Designing a minibinder against a PemK/MazF family toxin

Our target is a PemK/MazF family toxin from a type II toxin-antitoxin system of Sphingomonadales. The site we address is a patch of strands and neighbouring loops, where aromatic and aliphatic side chains lie among charged ones. Every structure and every statement about binding here comes from computation, not from experiment.

The target sequence: MIDLRRGDVVFYGERGEFTGKLRPGVIVQRESTLADSPSITVCGITSFSMPTHAARVALSPSPENGLEEQSFAMIDKIASISRSRVRRVFGHLNPDEINAIDRALRSWLQL

The starting minibinder, 86 residues long: MIFKVKIKLTYNGKTKEVEKDNVKTLEDFVEAVQKLRSVASDLSEEILEAIARELFFIARRAGGDTFDADFDEDDIDVVVHFEKVE

Backbone model:
């Protein structure tokens, strides 16, 4: 069982046969639920961004977040996946990055 | 590490696949991805290179011997099957 924390940067599999199709993402689910939840809420991460893309939070590469080039959390690409589809934790966001995602989620979801 | 790759692009309802053995570097992988432009000539080389970099990052860091990775943005859908051979 992988210990998961809010702000972990992960590779996760989307729906599909066998191995699933891997993508990078960040866990945005409430920390207190992660130990026991069968579902994990993630936002996708991509290094591909265009000016027309909305709801993106810039993530600069760092050893701590595990990213290797300028990337973006896609706040409009929220997914709920089975815990078993979290394949590997490869980084963790710092508090400023988590706070930026928090603000973007509140704005996107009108909370 | 060395991969065999099968790359499937779906763009504007058209699909093309490319296979390449002996993929060792990002350059090897980008070369294979660029062959997909034959059915997507309005996608620039720069866009396909960016997509290739993202997919190859997954390959280098995900672990495991055989897995798929995907990119799906702006009606560009790329799925790559990676098979680690050494």
């Amino acid at each position: 069982m992988i210990d998961l924390r809010r702000g972990d940067v992960v590779f996760y599999g989307e729906r599909g046969e066998f191995t699933g199709k891997l993508r990078p993402g960040v866990i945005v689910q409430r920390e207190s639920t992660l130990a026991d939840s069968p579902s994990i809420t993630v936002c996708g991460i991509t290094s591909f961004s265009m000016p027309t893309h909305a709801a993106r939070v810039a993530l600069s590469p760092s050893p701590e977040n595990g990213l290797e080039e300028q990337s973006f959390a896609m706040i409009d690409k929220i997914a709920s996946i089975s815990r078993s589809r979290v394949r590997r934790v490869f980084g963790h966001l710092n508090p400023d990055e988590i706070n930026a995602i928090d603000r973007a989620l509140r704005s996107w979801l009108q909370l | 590490m060395i991969f065999k790759v099968k790359i499937k692009l779906t763009y504007n309802g058209k699909t093309k696949e490319v296979e390449k053995d002996n993929v060792k570097t990002l350059e090897d992988f980008v070369e294979a991805v660029q062959k997909l432009r034959s059915v997507a000539s309005d996608l620039s080389e720069e866009i396909l290179e960016a997509i290739a970099r993202e997919l190859f990052f997954i390959a280098r860091r995900a672990g495991g011997d055989t897995f798929d990775a995907d990119f799906d943005e702006d009606d560009i859908d790329v799925v790559v099957h990676f098979e680690k051979v050494e």

The binder meets the site with helix 2 and strand 3. The helix lies against target F11, L22, P24, T46 and F48, while the strand makes backbone hydrogen bonds with target L22. Mutations are always in the binder, and each mutant is compared with the parent sequence, meaning the best design so far.

1. The mutant R53W, A69E, D70E scores far below the parent sequence. It has no reliable docked arrangement, so we can read only the old contacts: R53 forms a salt bridge with target E69, A69 grazes target K21 and L22, and D70 pairs with target R23. Tryptophan cannot keep the first of these, but we cannot single out one mutation.

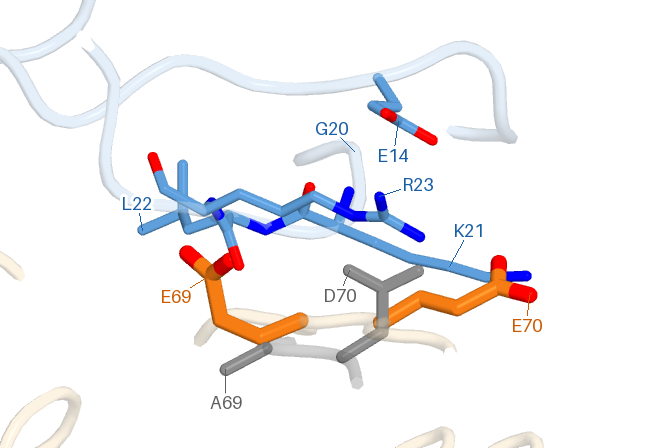
D70E and A69E, laid onto the parent's pose near target K21, L22 and R23, with old side chains gray, new ones orange and target residues blue. In every panel, a dashed line is a polar contact in that particular model; the text counts only contacts that most of the models share.

2. With I47R, I58V and F71Y, the modelled interaction gets much weaker. R47 still rests on target F48, but the shorter V58 no longer reaches target P24, and Y71 only brushes F48, where phenylalanine sat firmly. Hydrogen bonds to target R88 and H53 also disappear. Looser hydrophobic packing is a plausible cause.

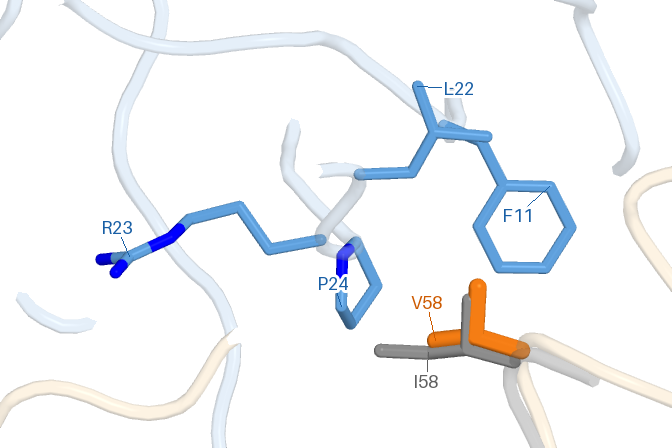
I58V beside target F11, L22, R23 and P24.

3. F71I alone is predicted to weaken binding greatly. Isoleucine scarcely reaches target F48, and nearby, binder D70 loses its backbone bond to target L22 and binder E73 its salt bridge to target K77. Being hydrophobic is apparently not enough here: the phenyl ring may both cover F48 and hold the strand in place.

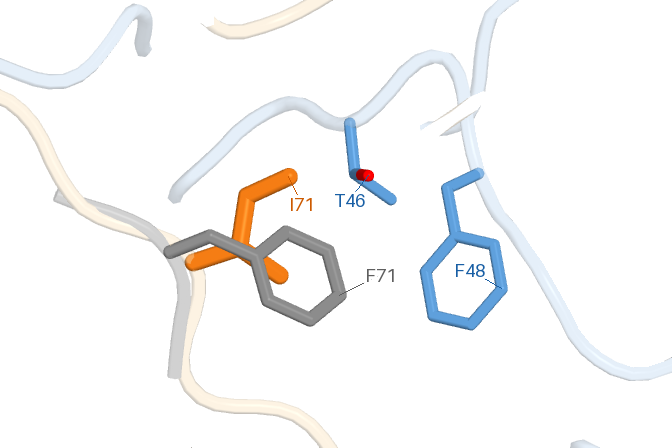
F71I beside target T46 and F48.

4. D68S with E73R underperforms in silico. S68 keeps the backbone bond to target L22 but loses contact with target K21. R73 finds target T46 and M74, giving up F48 and the salt bridges to R56 and K77. A positive charge beside those basic residues may be costly, though either mutation could contribute.

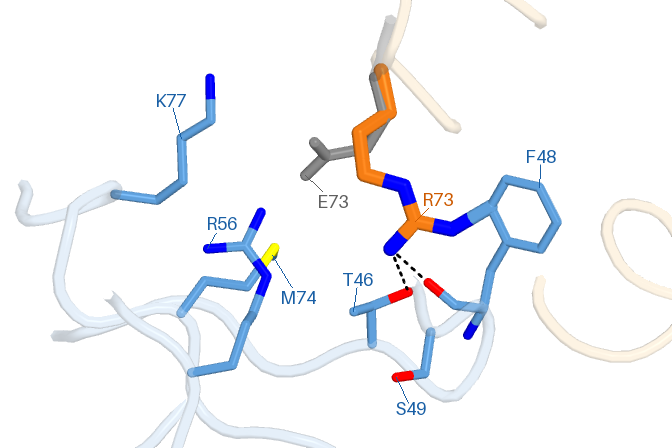
E73R among target T46, F48, R56, M74 and K77.

5. A50Q, I58V and D68N together score below the parent sequence. Q50 adds a hydrogen bond to the target backbone at S49, and N68 does so at F18 and G20. Yet V58 again falls short of target P24, and binder D70 loses its backbone bond to target L22. New hydrogen bonds do not guarantee a net gain.

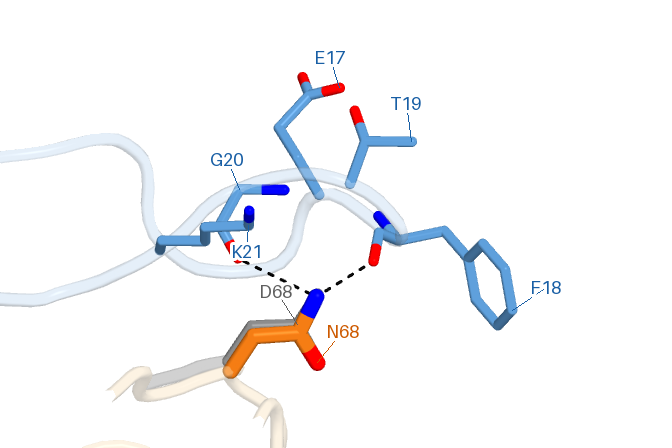
D68N beside target F18, G20 and K21.

6. Next come I58L, R60I and E73P, and the modelled interaction gets far weaker, with no dependable pose. The mutations reshape the side chain facing target F11, L22 and P24, and remove charges that paired with target E68, R56 and K77. Proline also lacks a backbone NH and may disturb the strand.

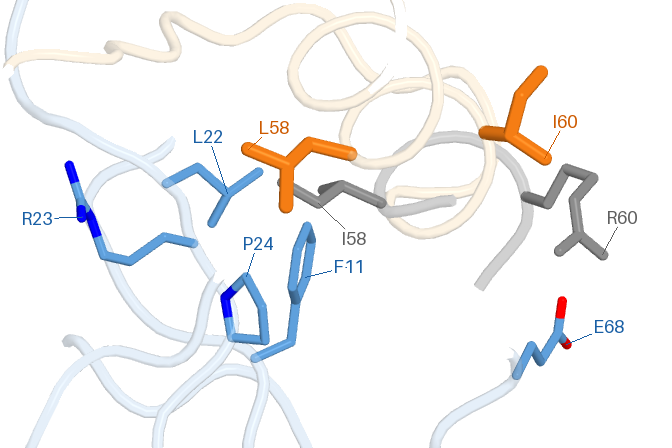
I58L and R60I near target F11, L22, P24 and E68.

7. E54I with R61S underperforms in silico by a wide margin. I54 touches target P24, I45, T46 and S47, but cannot make glutamate's hydrogen bonds to the last two. S61 stays against target F11 while losing the salt bridge to E68 and the bond to the G66 backbone. Extra nonpolar contact seems a poor exchange for these polar links.

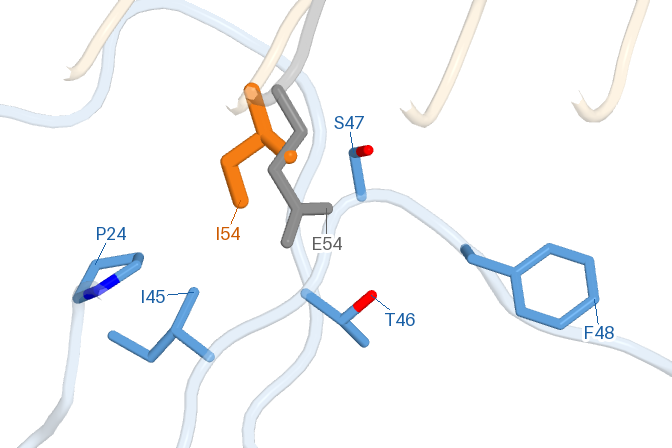
E54I beside target P24, I45, T46 and S47.

8. R53K and F57L look conservative, yet the mutant scores far below the parent sequence and cannot be placed with confidence. Lysine could in principle still pair with target E69. Leucine, however, is smaller than the ring that spans target F11, E68 and F90, so I suspect it more, without a separate test.

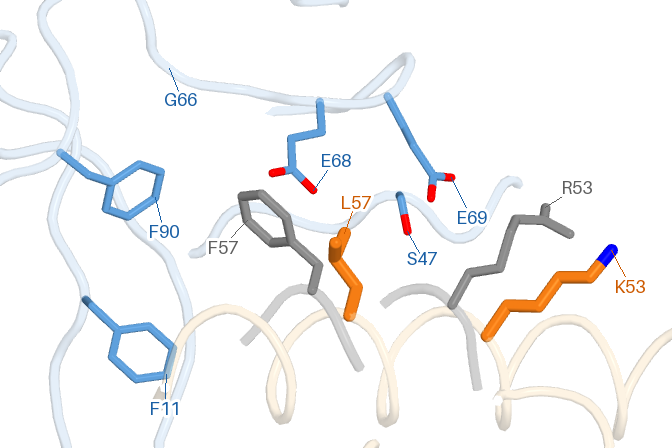
F57L and R53K near target F11, E68, E69 and F90.

9. A62L with D70E is predicted to strengthen binding. Alanine offered only a backbone bond to target R88, whereas leucine lays its side chain against F11 and R88. The longer E70 keeps its links to target L22 and R23 and adds a salt bridge to R15. Both may help, and D70E, also present in the first mutant, is evidently tolerable. This mutant becomes the parent sequence.

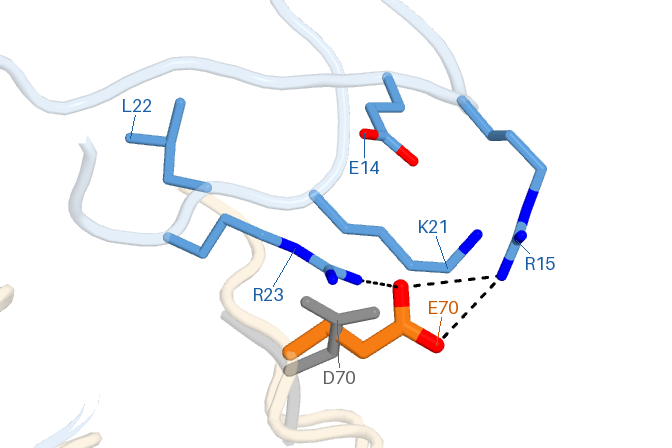
D70E beside target R15, K21, L22 and R23.

10. D65W makes the modelled interaction weaker. In the current parent, this loop aspartate forms a salt bridge with target R87, and tryptophan finds no lasting partner. Binder D74 also loses target H53. The loop probably gains more from charge than from bulk here.

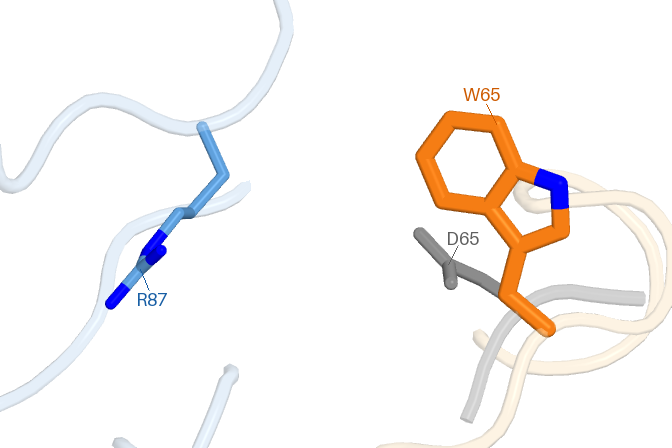
D65W near target R87.

11. R61K scores about level with the parent sequence, and is not kept. Lysine preserves the interactions with target F11, G66, E68 and R88, losing only those with F90. A long, positive side chain appears to be sufficient.

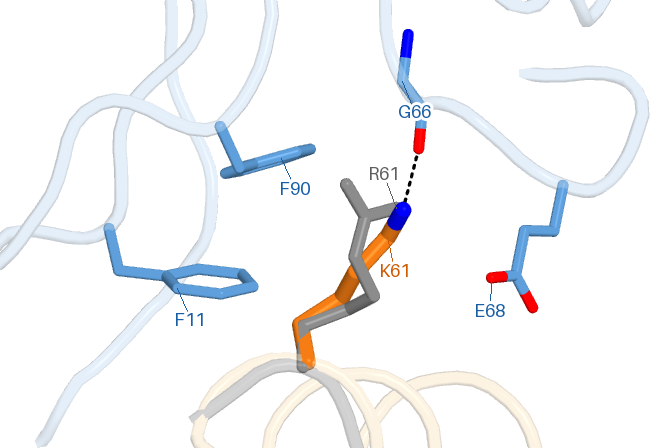
R61K among target F11, G66, E68 and F90.

12. The combination A69D, D72Q, D74L is predicted to weaken binding sharply, and yields no trustworthy complex. In the parent, A69 has little target contact, the D72 backbone bonds to target K77, and D74 engages target H53. Both mutants with an acid at position 69 fare badly, which may reflect strain on the binder's fold, but neither isolates that change.

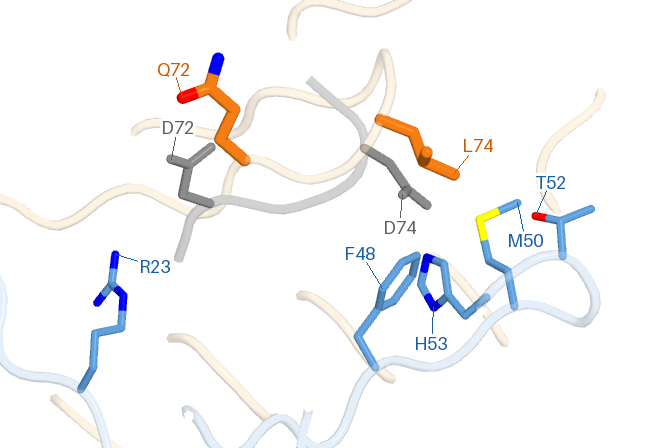
D74L and D72Q near target R23, F48, M50 and H53.

13. With R61M, F71M and E73M, the mutant falls far below the parent sequence in score, and its position on the target is uncertain. Methionine supplies neither the ring that met target F48 nor the charges that paired with target E68, R56 and K77. These losses cannot be separated.

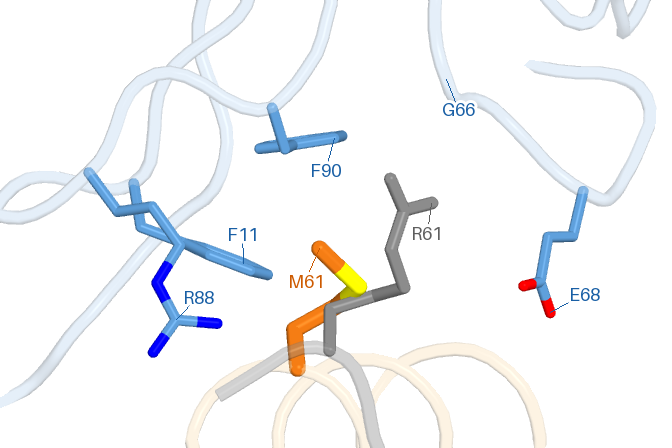
R61M among target F11, G66, E68, R88 and F90.

14. G64E outperforms the parent sequence in silico. Glycine made no persistent contact, while glutamate forms a salt bridge with target R87. Packing shifts too: binder I58 gains target R23 and P24, and binder L62 trades target R88 for L22, although binder R61 loses target F90. As with D65W, the result suggests that R87 favors an acidic partner. We carry G64E forward.

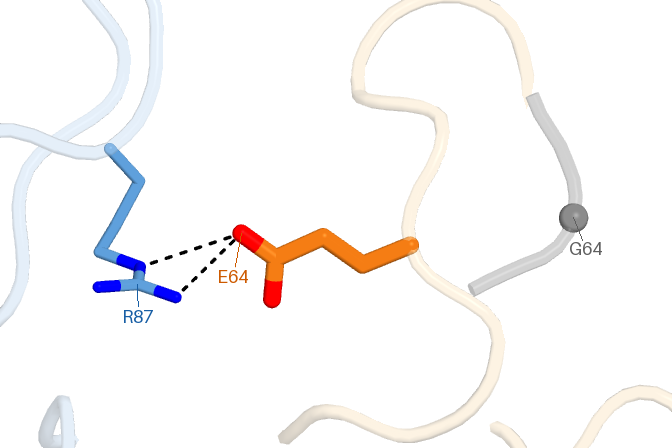
G64E near target R87, with the old binder laid onto the new pose.

15. L36H, D74G and V85T leave predicted binding essentially unchanged. Positions 36 and 85 stay clear of the target, and G74 gives up a contact with target M50, which therefore seems dispensable. The parent sequence stands.

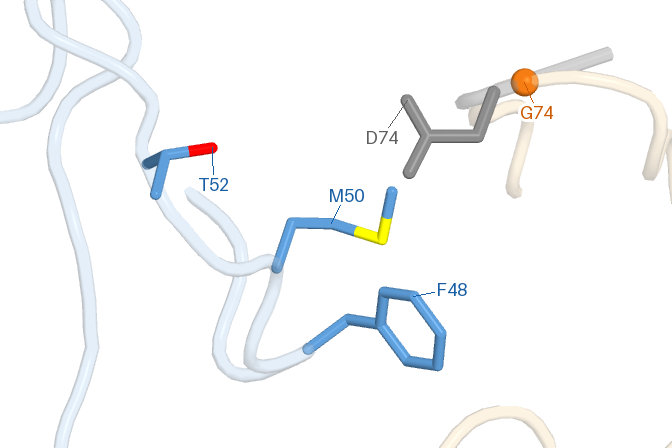
D74G near target F48, M50 and T52.

16. L62M scores below the parent sequence. Methionine keeps leucine's contacts with target F11 and L22 and adds packing against R88, while binder I58 loses target R23. The contacts do not clearly explain the drop, though a more flexible side chain may cost more to hold still.

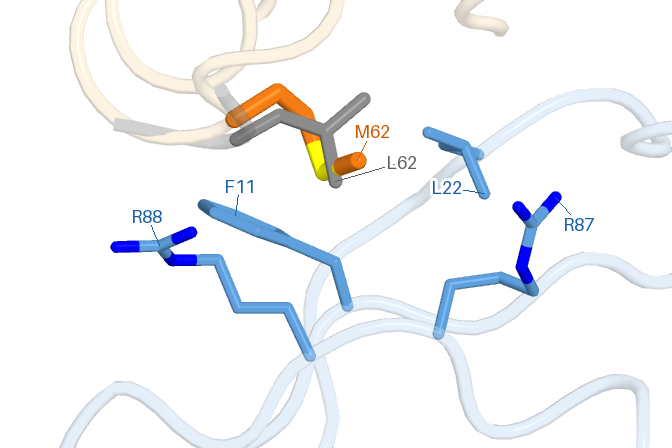
L62M among target F11, L22, R87 and R88.

17. With A50Q, E73Q and D75G, the modelled interaction gets stronger. Where alanine hardly met the target, Q50 leans on F48 and hydrogen-bonds to S49. Q73 exchanges salt bridges with target R56 and K77 for hydrogen bonds to T46 and R56, and lies against T46 and M74. Position 75 stays out of contact. The credit cannot be divided, especially as A50Q also appeared in the lower-scoring fifth mutant. All three mutations enter the parent sequence.

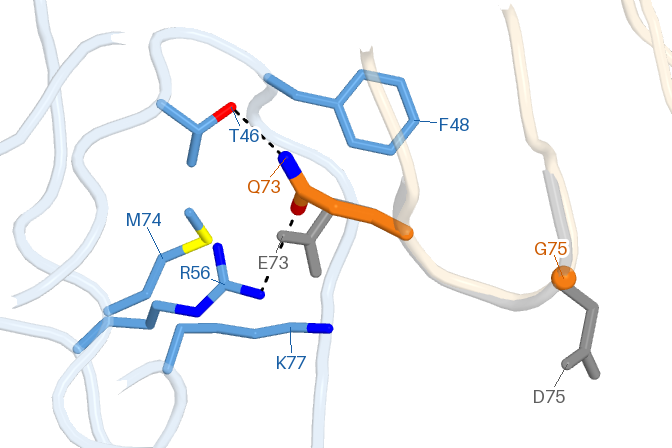
E73Q and D75G near target T46, F48, R56, M74 and K77.

18. I51K underperforms heavily in silico. Isoleucine sits against target F48, and lysine makes no stable contact. Binder Q50 also loses its bonds to target S49, and binder I58 loses target P24. A charge here probably unsettles the hydrophobic cluster around F48, and the helix with it.

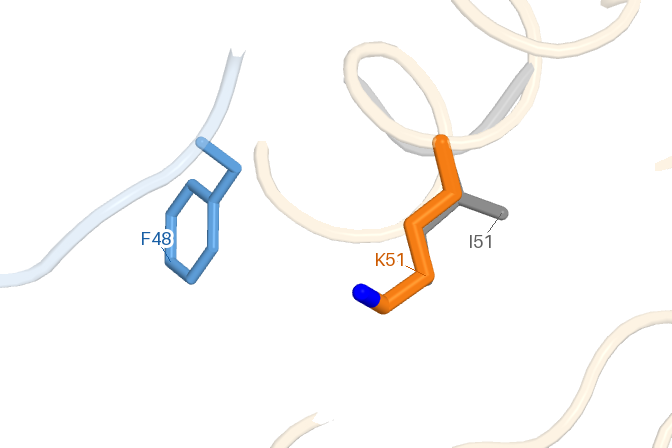
I51K beside target F48.

The best design is therefore the seventeenth mutant, carrying A50Q, A62L, G64E, D70E, E73Q and D75G. It scores far above the starting design, with a confidently predicted interface.

Its sequence: MIFKVKIKLTYNGKTKEVEKDNVKTLEDFVEAVQKLRSVASDLSEEILEQIARELFFIARRLGEDTFDAEFDQDGIDVVVHFEKVE

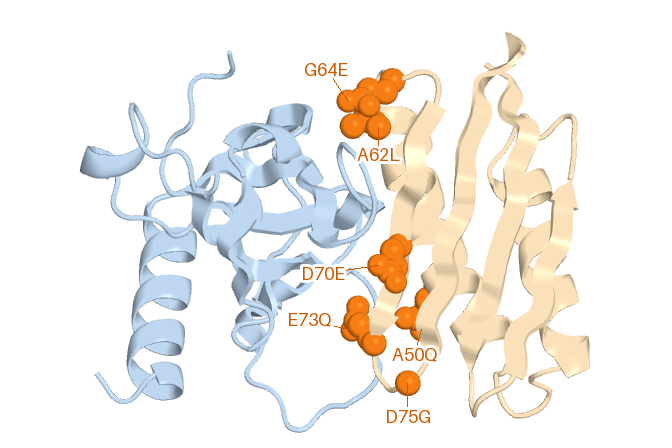
The final complex, with the target pale blue, the binder pale orange and the side chains that differ from the start as orange spheres.

So what does this target want? The predictions favor hydrophobic cover in two places. Around target F48, binder I47, I51 and F71 supply it, and single mutations support isoleucine over lysine at 51 and phenylalanine over isoleucine at 71. Around target F11 and L22, it comes from binder F57, I58 and L62, with leucine preferred to methionine at 62. The evidence for 47, 57 and 58 comes only from combined mutations.

Around these patches, the predictions favor matching charges: acids at binder 64 and 65 for target R87, glutamate at 70 for target R15 and R23, and arginine or lysine at 61 for target E68. The best design also keeps binder R53 and R60 opposite target E69 and E68, uses Q50, E54 and Q73 to hydrogen-bond with target S49, S47, T46 and R56, and pairs the backbone at 68 and 70 with target L22.

They argue against shrinking the hydrophobic side chains, putting a charge at 51, or trading well-placed polar links for bulk. Proline at 73 and acids at 69 also warrant caution, although neither is tested alone.